A phenylalanine in a surface loop, flanked by an arginine and a glutamate, marks the site that this antibody Fv covers on a BspA family leucine-rich repeat surface protein from Mycoplasma capricolum. Every structure and effect described here is predicted, and none rests on a binding measurement.

Target sequence: PKEIKSLRNAFANRFEHHKEVTGFETWDTSEIIDMSYTFYNNETINVDLSSWKTDKVTNMQGMFKNAIKFNNNGKPLSWNTTKVT

Starting Fv, numbered sequentially along each chain: VH: EVQLQQSGAELVKPGASVKLSCKASGYTYNFEDIHWVKQRPGQGLEWIGLIITFNSETYYNEKFKTRATLTVDKSSSTAYMQLSSLTSEDSAVYYCARLKLLDIPDDEDVWGTGTTVTVSS VL: QIVLTQSPALMAASPGEKVTITCSVSSSVRTSNLHWYQQKSETSPKPWIYGTSKLASGVPIRFSGSGSGTSYSLTISSLEAEDAATYYCQQTLKPPVTFGGGTKLEIK

Structure prediction before any mutation:
Amino acid sequence: PKEIKSLRNAFANRFEHHKEVTGFETWDTSEIIDMSYTFYNNETINVDLSSWKTDKVTNMQGMFKNAIKFNNNGKPLSWNTTKVT
Amino acid sequence: EVQLQQSGAELVKPGASVKLSCKASGYTYNFEDIHWVKQRPGQGLEWIGLIITFNSETYYNEKFKTRATLTVDKSSSTAYMQLSSLTSEDSAVYYCARLKLLDIPDDEDVWGTGTTVTVSS
Amino acid sequence: QIVLTQSPALMAASPGEKVTITCSVSSSVRTSNLHWYQQKSETSPKPWIYGTSKLASGVPIRFSGSGSGTSYSLTISSLEAEDAATYYCQQTLKPPVTFGGGTKLEIK
């Protein structure tokens, strides 16, 4: 079975009034390689993403671009980005 | 390169349902959002809806919302559109497409070649 | 729903002429959300111009786009025979995604 390896655009706003999706902050991201534009233009997102595993991520380009309210729900964010190019 | 492969032509009777498929290939990882667009012979383009393949969230044109159902099978990288209660006005070419909704680099549209549905008694 | 009205619906022009096709939008959209497609008979639409003015891959530089707010246009600086097609504008700001009714361009 194929594993999900990309969150590219996953929670980006597609339209002016994007439907909110919740609960994703607890997902197992340990196999994710691509997080580019994940929250692009998502102007309301502000959840604690500290539990996300980023050890295999190679691309975070534009992940939070225009995500103007994002502050990791006020918590420090300490991701392993050693493979990010 | 990303390609969308659509199922073959359908000849159906009024009142029936049809389920069209759209198989994505060429993605390095999981496939992305799929839109469906209707075009009647000699006429313009009409958007049916969008399914966000990652979480199956859907947006429908209200005109089709009661009769169209968009689904995905992530394991086969295939999107489906089921259209019920068919009438002659549903005779059309139906496209699946990845449309560029986001203003980000290097994304362009990918369109399928279309599936012709003919509704006749 | 955002309605796009194209003008003219049908036109003909000679090779070498400048051609302008307009798209009037019922409420203001962002330039990044107004796009153009070319469609020739019995083929799927092809992306032509993204975000008002950015040419899609392979589109000749004789094509250009402009506009803002509720008024947009596609211009061909010097018409060539291969440009005969139907052109559609599209908005992607708000669902439902909507297209203009099309402009069929013929060569005299």

In the starting model, heavy-chain W47, L50, Y59 and L101 and light-chain P95 and V97 surround target F15. Heavy-chain D33 forms a salt bridge with target R14, as light-chain K94 does with target E16. Each step modifies the baseline, the best design so far.

Step 1, heavy-chain D33T+E57S+I104R with light-chain L93T, is predicted to weaken binding. The variant cannot be placed reliably on the target, so only the old contacts offer clues. It gives up the carboxylate paired with target R14 and puts a charge where isoleucine lay against target Y37 and Y40, both plausible costs. The starting Fv remains the baseline.

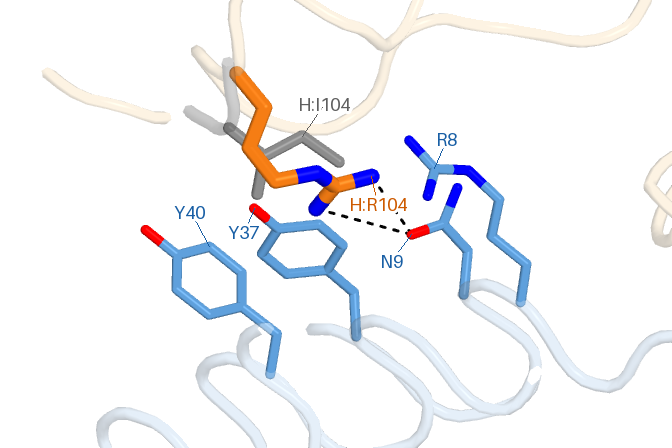
Heavy-chain I104R near target R8, Y37 and Y40, with the old side chain gray, the new one orange and target residues blue. Throughout, dashed lines are the polar contacts of just the one model drawn; some don't hold up in repeat predictions, and the text doesn't count them.

In step 2, heavy-chain F54P+N55L with light-chain K94R is predicted to be advantageous. Heavy-chain N55 only grazed target V21, whereas leucine rests against target F11, V21 and W27, a hydrophobic patch likely to suit it better. The neighboring proline keeps target A10 and W27, trading L7 and F11 for I4. Light-chain R94 preserves the salt bridge to target E16, and the backbone of heavy-chain P105 gains a hydrogen bond to target R8. All three substitutions enter the baseline, their separate contributions unresolved.

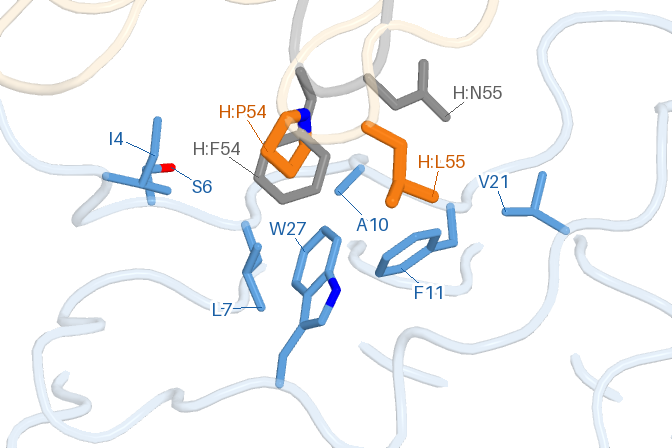
Heavy-chain F54P+N55L beside target I4, A10, F11, V21 and W27.

Step 3 combines heavy-chain Y29R+E32W+P54F with light-chain V97Y and is predicted to be damaging. Heavy-chain Y29 covered target K5, S6, I33 and D34, but the arginine sits by target R8, where like charges probably repel. The tryptophan finds no stable partner, and light-chain Y97 loses the valine's contact with target F15. Although heavy-chain F54 reaches the hydrophobic patch, the Fv shifts and heavy-chain N30 loses its hydrogen bonds. The baseline stands.

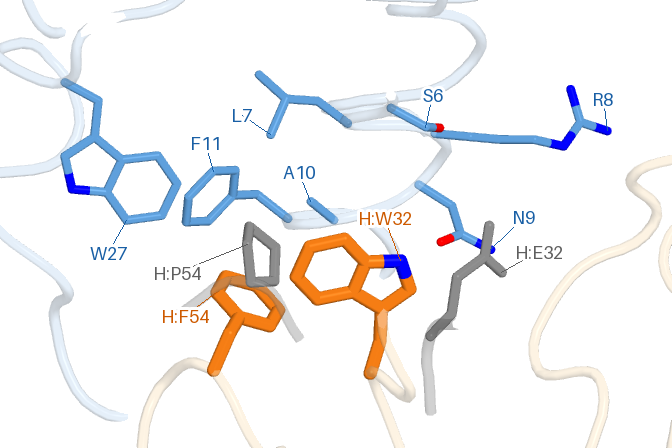
Heavy-chain E32W+P54F with target R8, A10, F11 and W27.

Heavy-chain N30T with light-chain L93Y, step 4, is predicted to weaken binding and is not kept. Heavy-chain N30 hydrogen-bonds to the backbone of target K5 and S6, while threonine, perhaps too short to do so, merely brushes target I4. Light-chain Y93 also loses the leucine's packing and backbone hydrogen bond with target E16. Either loss could account for the result.

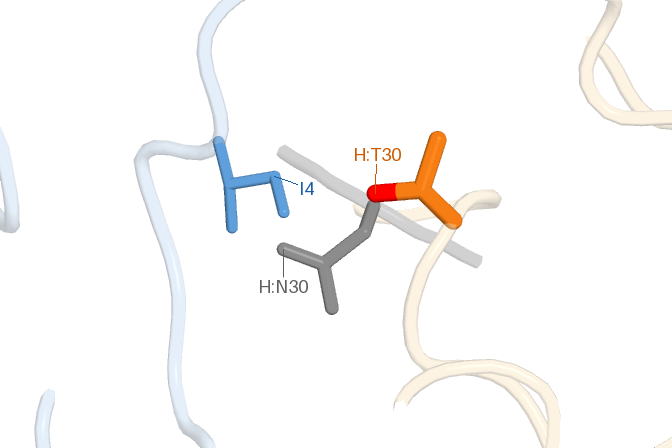
Heavy-chain N30T near target I4, with the old binder superposed on the new pose.

For step 5, heavy-chain P54F+L55N with light-chain V29I+R94K, the predicted effect is damaging. This reverses step 2 and adds a substitution outside the interface. Heavy-chain F54 meets target L7, A10 and W27, but heavy-chain N55 leaves the hydrophobic patch, and light-chain K94 here forms no salt bridge with target E16. The result supports the step 2 substitutions as a group, and they stay.

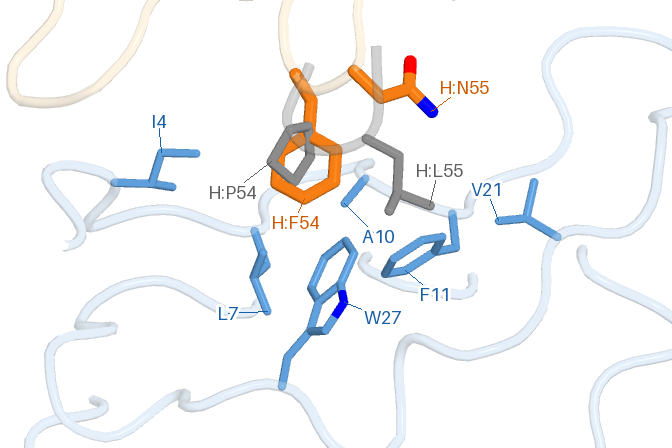
Heavy-chain P54F+L55N with target L7, A10, F11, V21 and W27.

Step 6, heavy-chain Y29F+L102Y, is predicted to weaken binding greatly. Heavy-chain L102 lay against target N9 and A12, whereas tyrosine hydrogen-bonds to the backbone of target N13, R14 and F15. Meanwhile heavy-chain F29 moves from target I33 and D34 toward E3 and I4, and heavy-chain N30 loses its bonds to the target backbone. The new hydrogen bonds apparently do not repay this rearrangement, and neither substitution is retained.

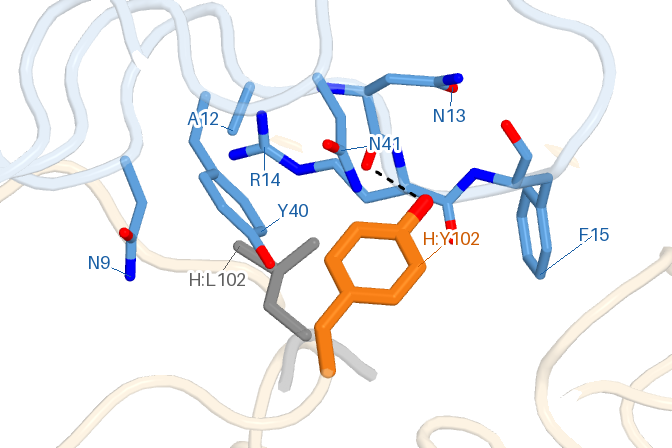
Heavy-chain L102Y among target N9, A12, N13, R14, F15 and Y40.

Light-chain T92V+P95A, in step 7, is predicted to strengthen binding. Like the threonine before it, the valine only skirts target R14 and F15, and the alanine keeps the proline's contact with target F15. Heavy-chain W47 returns to that ring, while heavy-chain Y59 leaves target H18. These small changes do not clearly explain the gain. Both substitutions join the baseline.

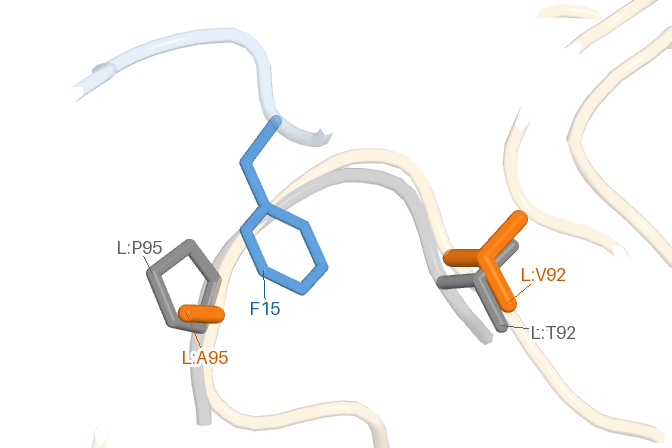
Light-chain T92V+P95A beside target F15.

Step 8 introduces heavy-chain N30Y+D33I+E57H and is predicted to be severely damaging. The tyrosine makes no lasting contact where asparagine bonded to the target backbone. The isoleucine touches target A10 but cannot replace the salt bridge to target R14, and the histidine meets target W27 instead of K19 and V21. The Fv shifts, plausibly because two polar anchors disappear together. The baseline is unchanged.

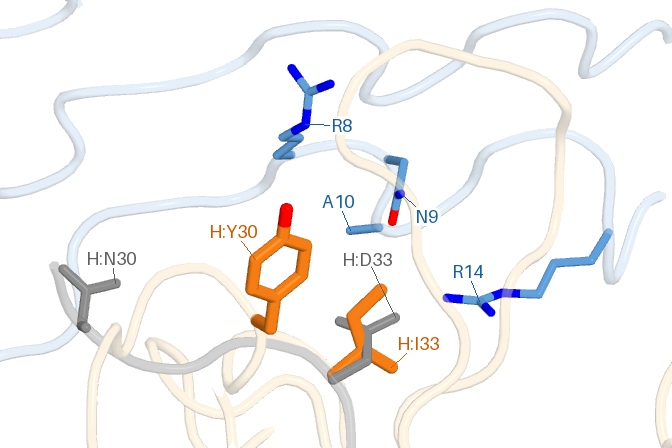
Heavy-chain N30Y+D33I near target R8, A10 and R14, with the old binder superposed on the new pose.

With heavy-chain L50F+L101P+D103G and light-chain A95V, step 9 is predicted to weaken binding sharply and is discarded. Heavy-chain L101 lay across target R14 and F15, and proline reaches neither. The other positions keep their contacts: heavy-chain F50 and light-chain V95 touch target F15, the former adding target R14, and heavy-chain G103 retains the backbone hydrogen bond to target Y40. Proline and glycine may distort CDR-H3, although neither is tested alone.

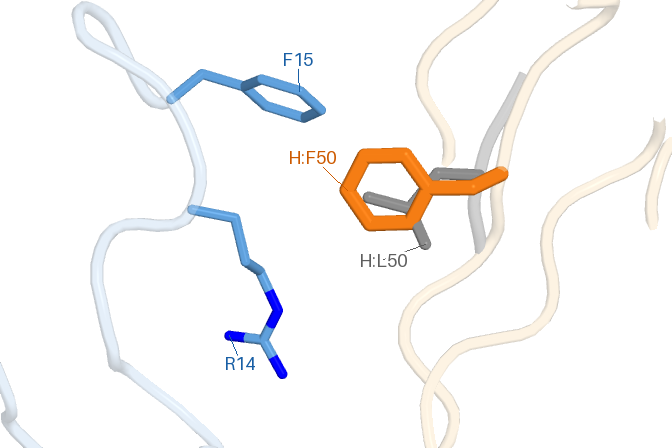
Heavy-chain L50F beside target R14 and F15.

Step 10, light-chain V29I+R30K+L93K, is predicted to be tolerated, with essentially no change. Light-chain K93 keeps the leucine's packing and backbone hydrogen bond with target E16 and adds a salt bridge, while the other two residues make no sustained target contact. The cost of desolvating both charges may offset their attraction. The substitutions are not carried forward.

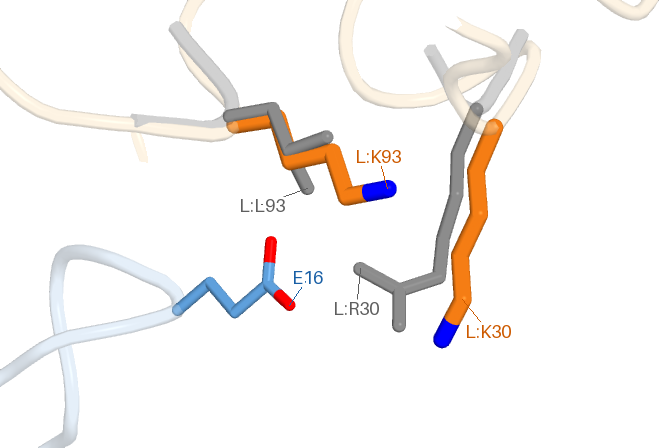
Light-chain R30K+L93K with target E16.

In step 11, heavy-chain Y29Q+D103Y+I104L is predicted to be damaging. Glutamine retains only target K5 from the broad surface that heavy-chain Y29 covered. Heavy-chain Y103 loses the backbone hydrogen bond to target Y40, and heavy-chain L104 touches target Y37 but no longer Y40. Heavy-chain P105 also releases target R8 and Y37, suggesting a looser fit in both CDR-H1 and CDR-H3. The baseline holds.

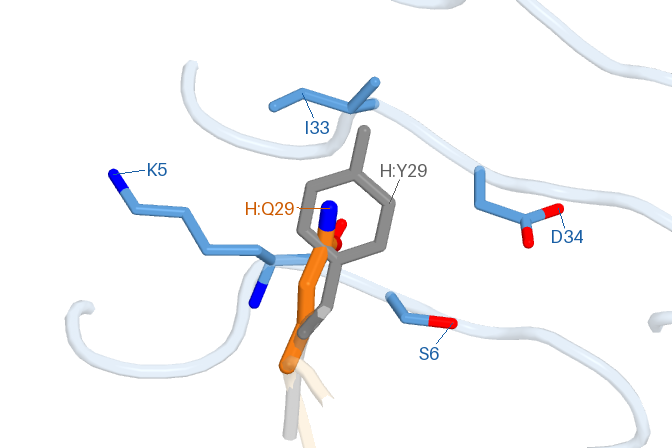
Heavy-chain Y29Q with target K5, S6, I33 and D34.

Heavy-chain F31R+Y59L+L101R, step 12, is predicted to be highly damaging and is dropped. No dependable arrangement of the complex emerges. In the baseline, heavy-chain F31 has no stable target contact, but heavy-chain Y59 and L101 both flank target F15. Replacing them may open that enclosure, and heavy-chain R101 could bring a positive charge against target R14.

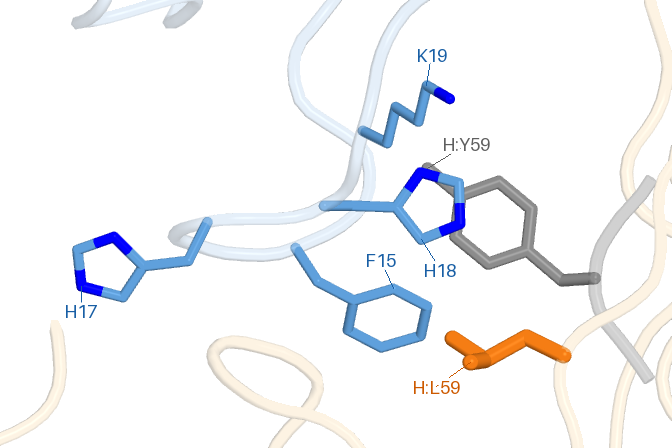
Heavy-chain Y59L near target F15, H18 and K19.

Step 13, light-chain V29I+L93K, is predicted to leave binding about the same. The lysine again adds a salt bridge to the leucine's contacts with target E16, and the isoleucine stays off the interface. The agreement with step 10 suggests that light-chain R30K matters little. The baseline is retained.

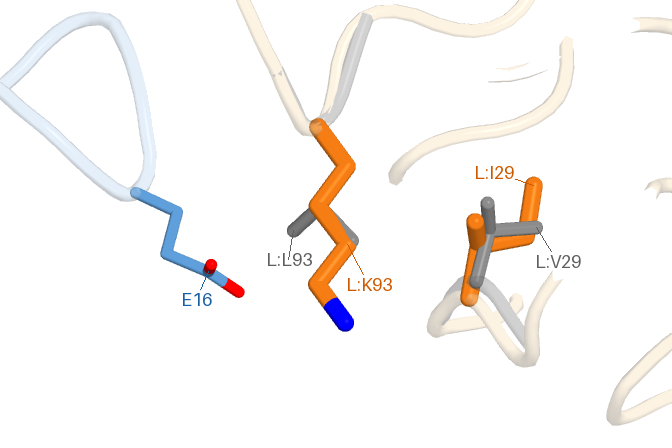
Light-chain V29I+L93K with target E16.

For step 14, heavy-chain N30T+E32W+L50Q+D106S, much weaker binding is predicted. As in step 4, threonine lacks the hydrogen bonds to target K5 and S6. Tryptophan forfeits the salt bridge to target R8, and glutamine abandons target F15 for a hydrogen bond to target H18. Serine gains a hydrogen bond to target R8, but the Fv shifts and heavy-chain Y29 loses most of its contacts. The losses seem to outweigh the new bonds, and nothing is kept.

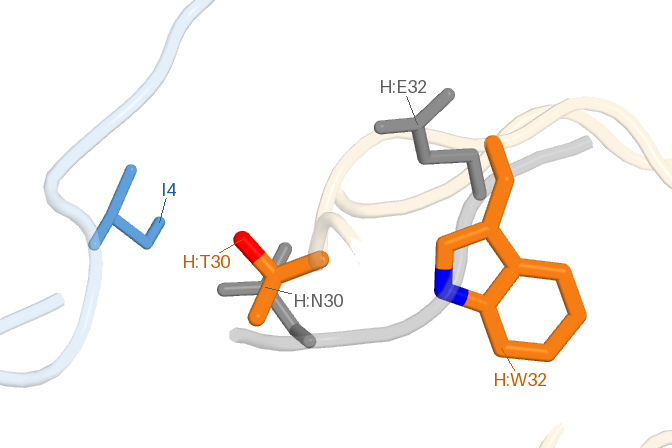
Heavy-chain N30T+E32W near target I4, with the old binder superposed on the new pose.

Step 15, heavy-chain L50F+T53S with light-chain R30K+L93K, is predicted to strengthen binding. Heavy-chain F50 spans target R14 and F15, where leucine reached only F15, and light-chain K93 adds its salt bridge to target E16. Heavy-chain S53 and light-chain K30 have no stable target contact, and heavy-chain E32 loses its salt bridge to target R8. Since the light-chain pair made little difference in step 10, the larger aromatic surface is a plausible contributor. It is never isolated, however, and did not rescue step 9. All four substitutions are adopted.

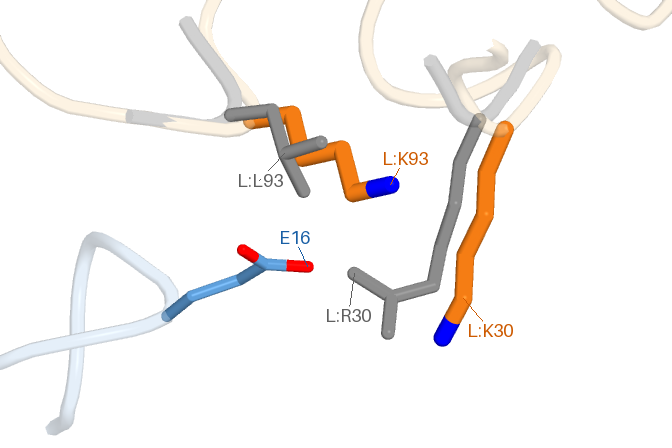
Light-chain R30K+L93K beside target E16.

The best design overall thus carries heavy-chain L50F+T53S+F54P+N55L and light-chain R30K+T92V+L93K+K94R+P95A. Its interface is modelled with confidence, and it is predicted to bind far better than the starting Fv.

Final sequence: VH: EVQLQQSGAELVKPGASVKLSCKASGYTYNFEDIHWVKQRPGQGLEWIGFIISPLSETYYNEKFKTRATLTVDKSSSTAYMQLSSLTSEDSAVYYCARLKLLDIPDDEDVWGTGTTVTVSS VL: QIVLTQSPALMAASPGEKVTITCSVSSSVKTSNLHWYQQKSETSPKPWIYGTSKLASGVPIRFSGSGSGTSYSLTISSLEAEDAATYYCQQVKRAPVTFGGGTKLEIK

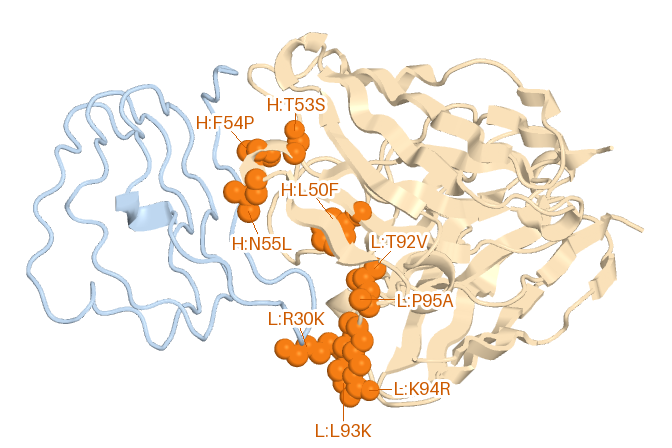
The whole final complex, with the target pale blue, the Fv pale orange and side chains that differ from the start as orange spheres.

For this target, the predictions favor a nonpolar enclosure around target F15 and the stem of R14, supplied by heavy-chain F50 and L101 and the smaller light-chain A95 and V97. They also favor heavy-chain P54 and L55 together on the hydrophobic patch around target F11 and W27. Heavy-chain Y29 provides a broad aromatic contact, heavy-chain N30 an amide for the backbone of target K5 and S6, and heavy-chain D103, I104 and P105 a close fit along target Y37 and Y40. Every baseline keeps an acid at heavy-chain 33 for target R14 and a base at light-chain 94 for target E16, while a second base facing E16 adds little by itself.

The predictions disfavor variants that replace heavy-chain Y29, N30, D33 or L101, put tryptophan at heavy-chain 32, or bring arginine near target R8 or R14, although each of these changes appears only in combination. New hydrogen bonds appear to be a poor trade when they come with the loss of the CDR-H1 contacts.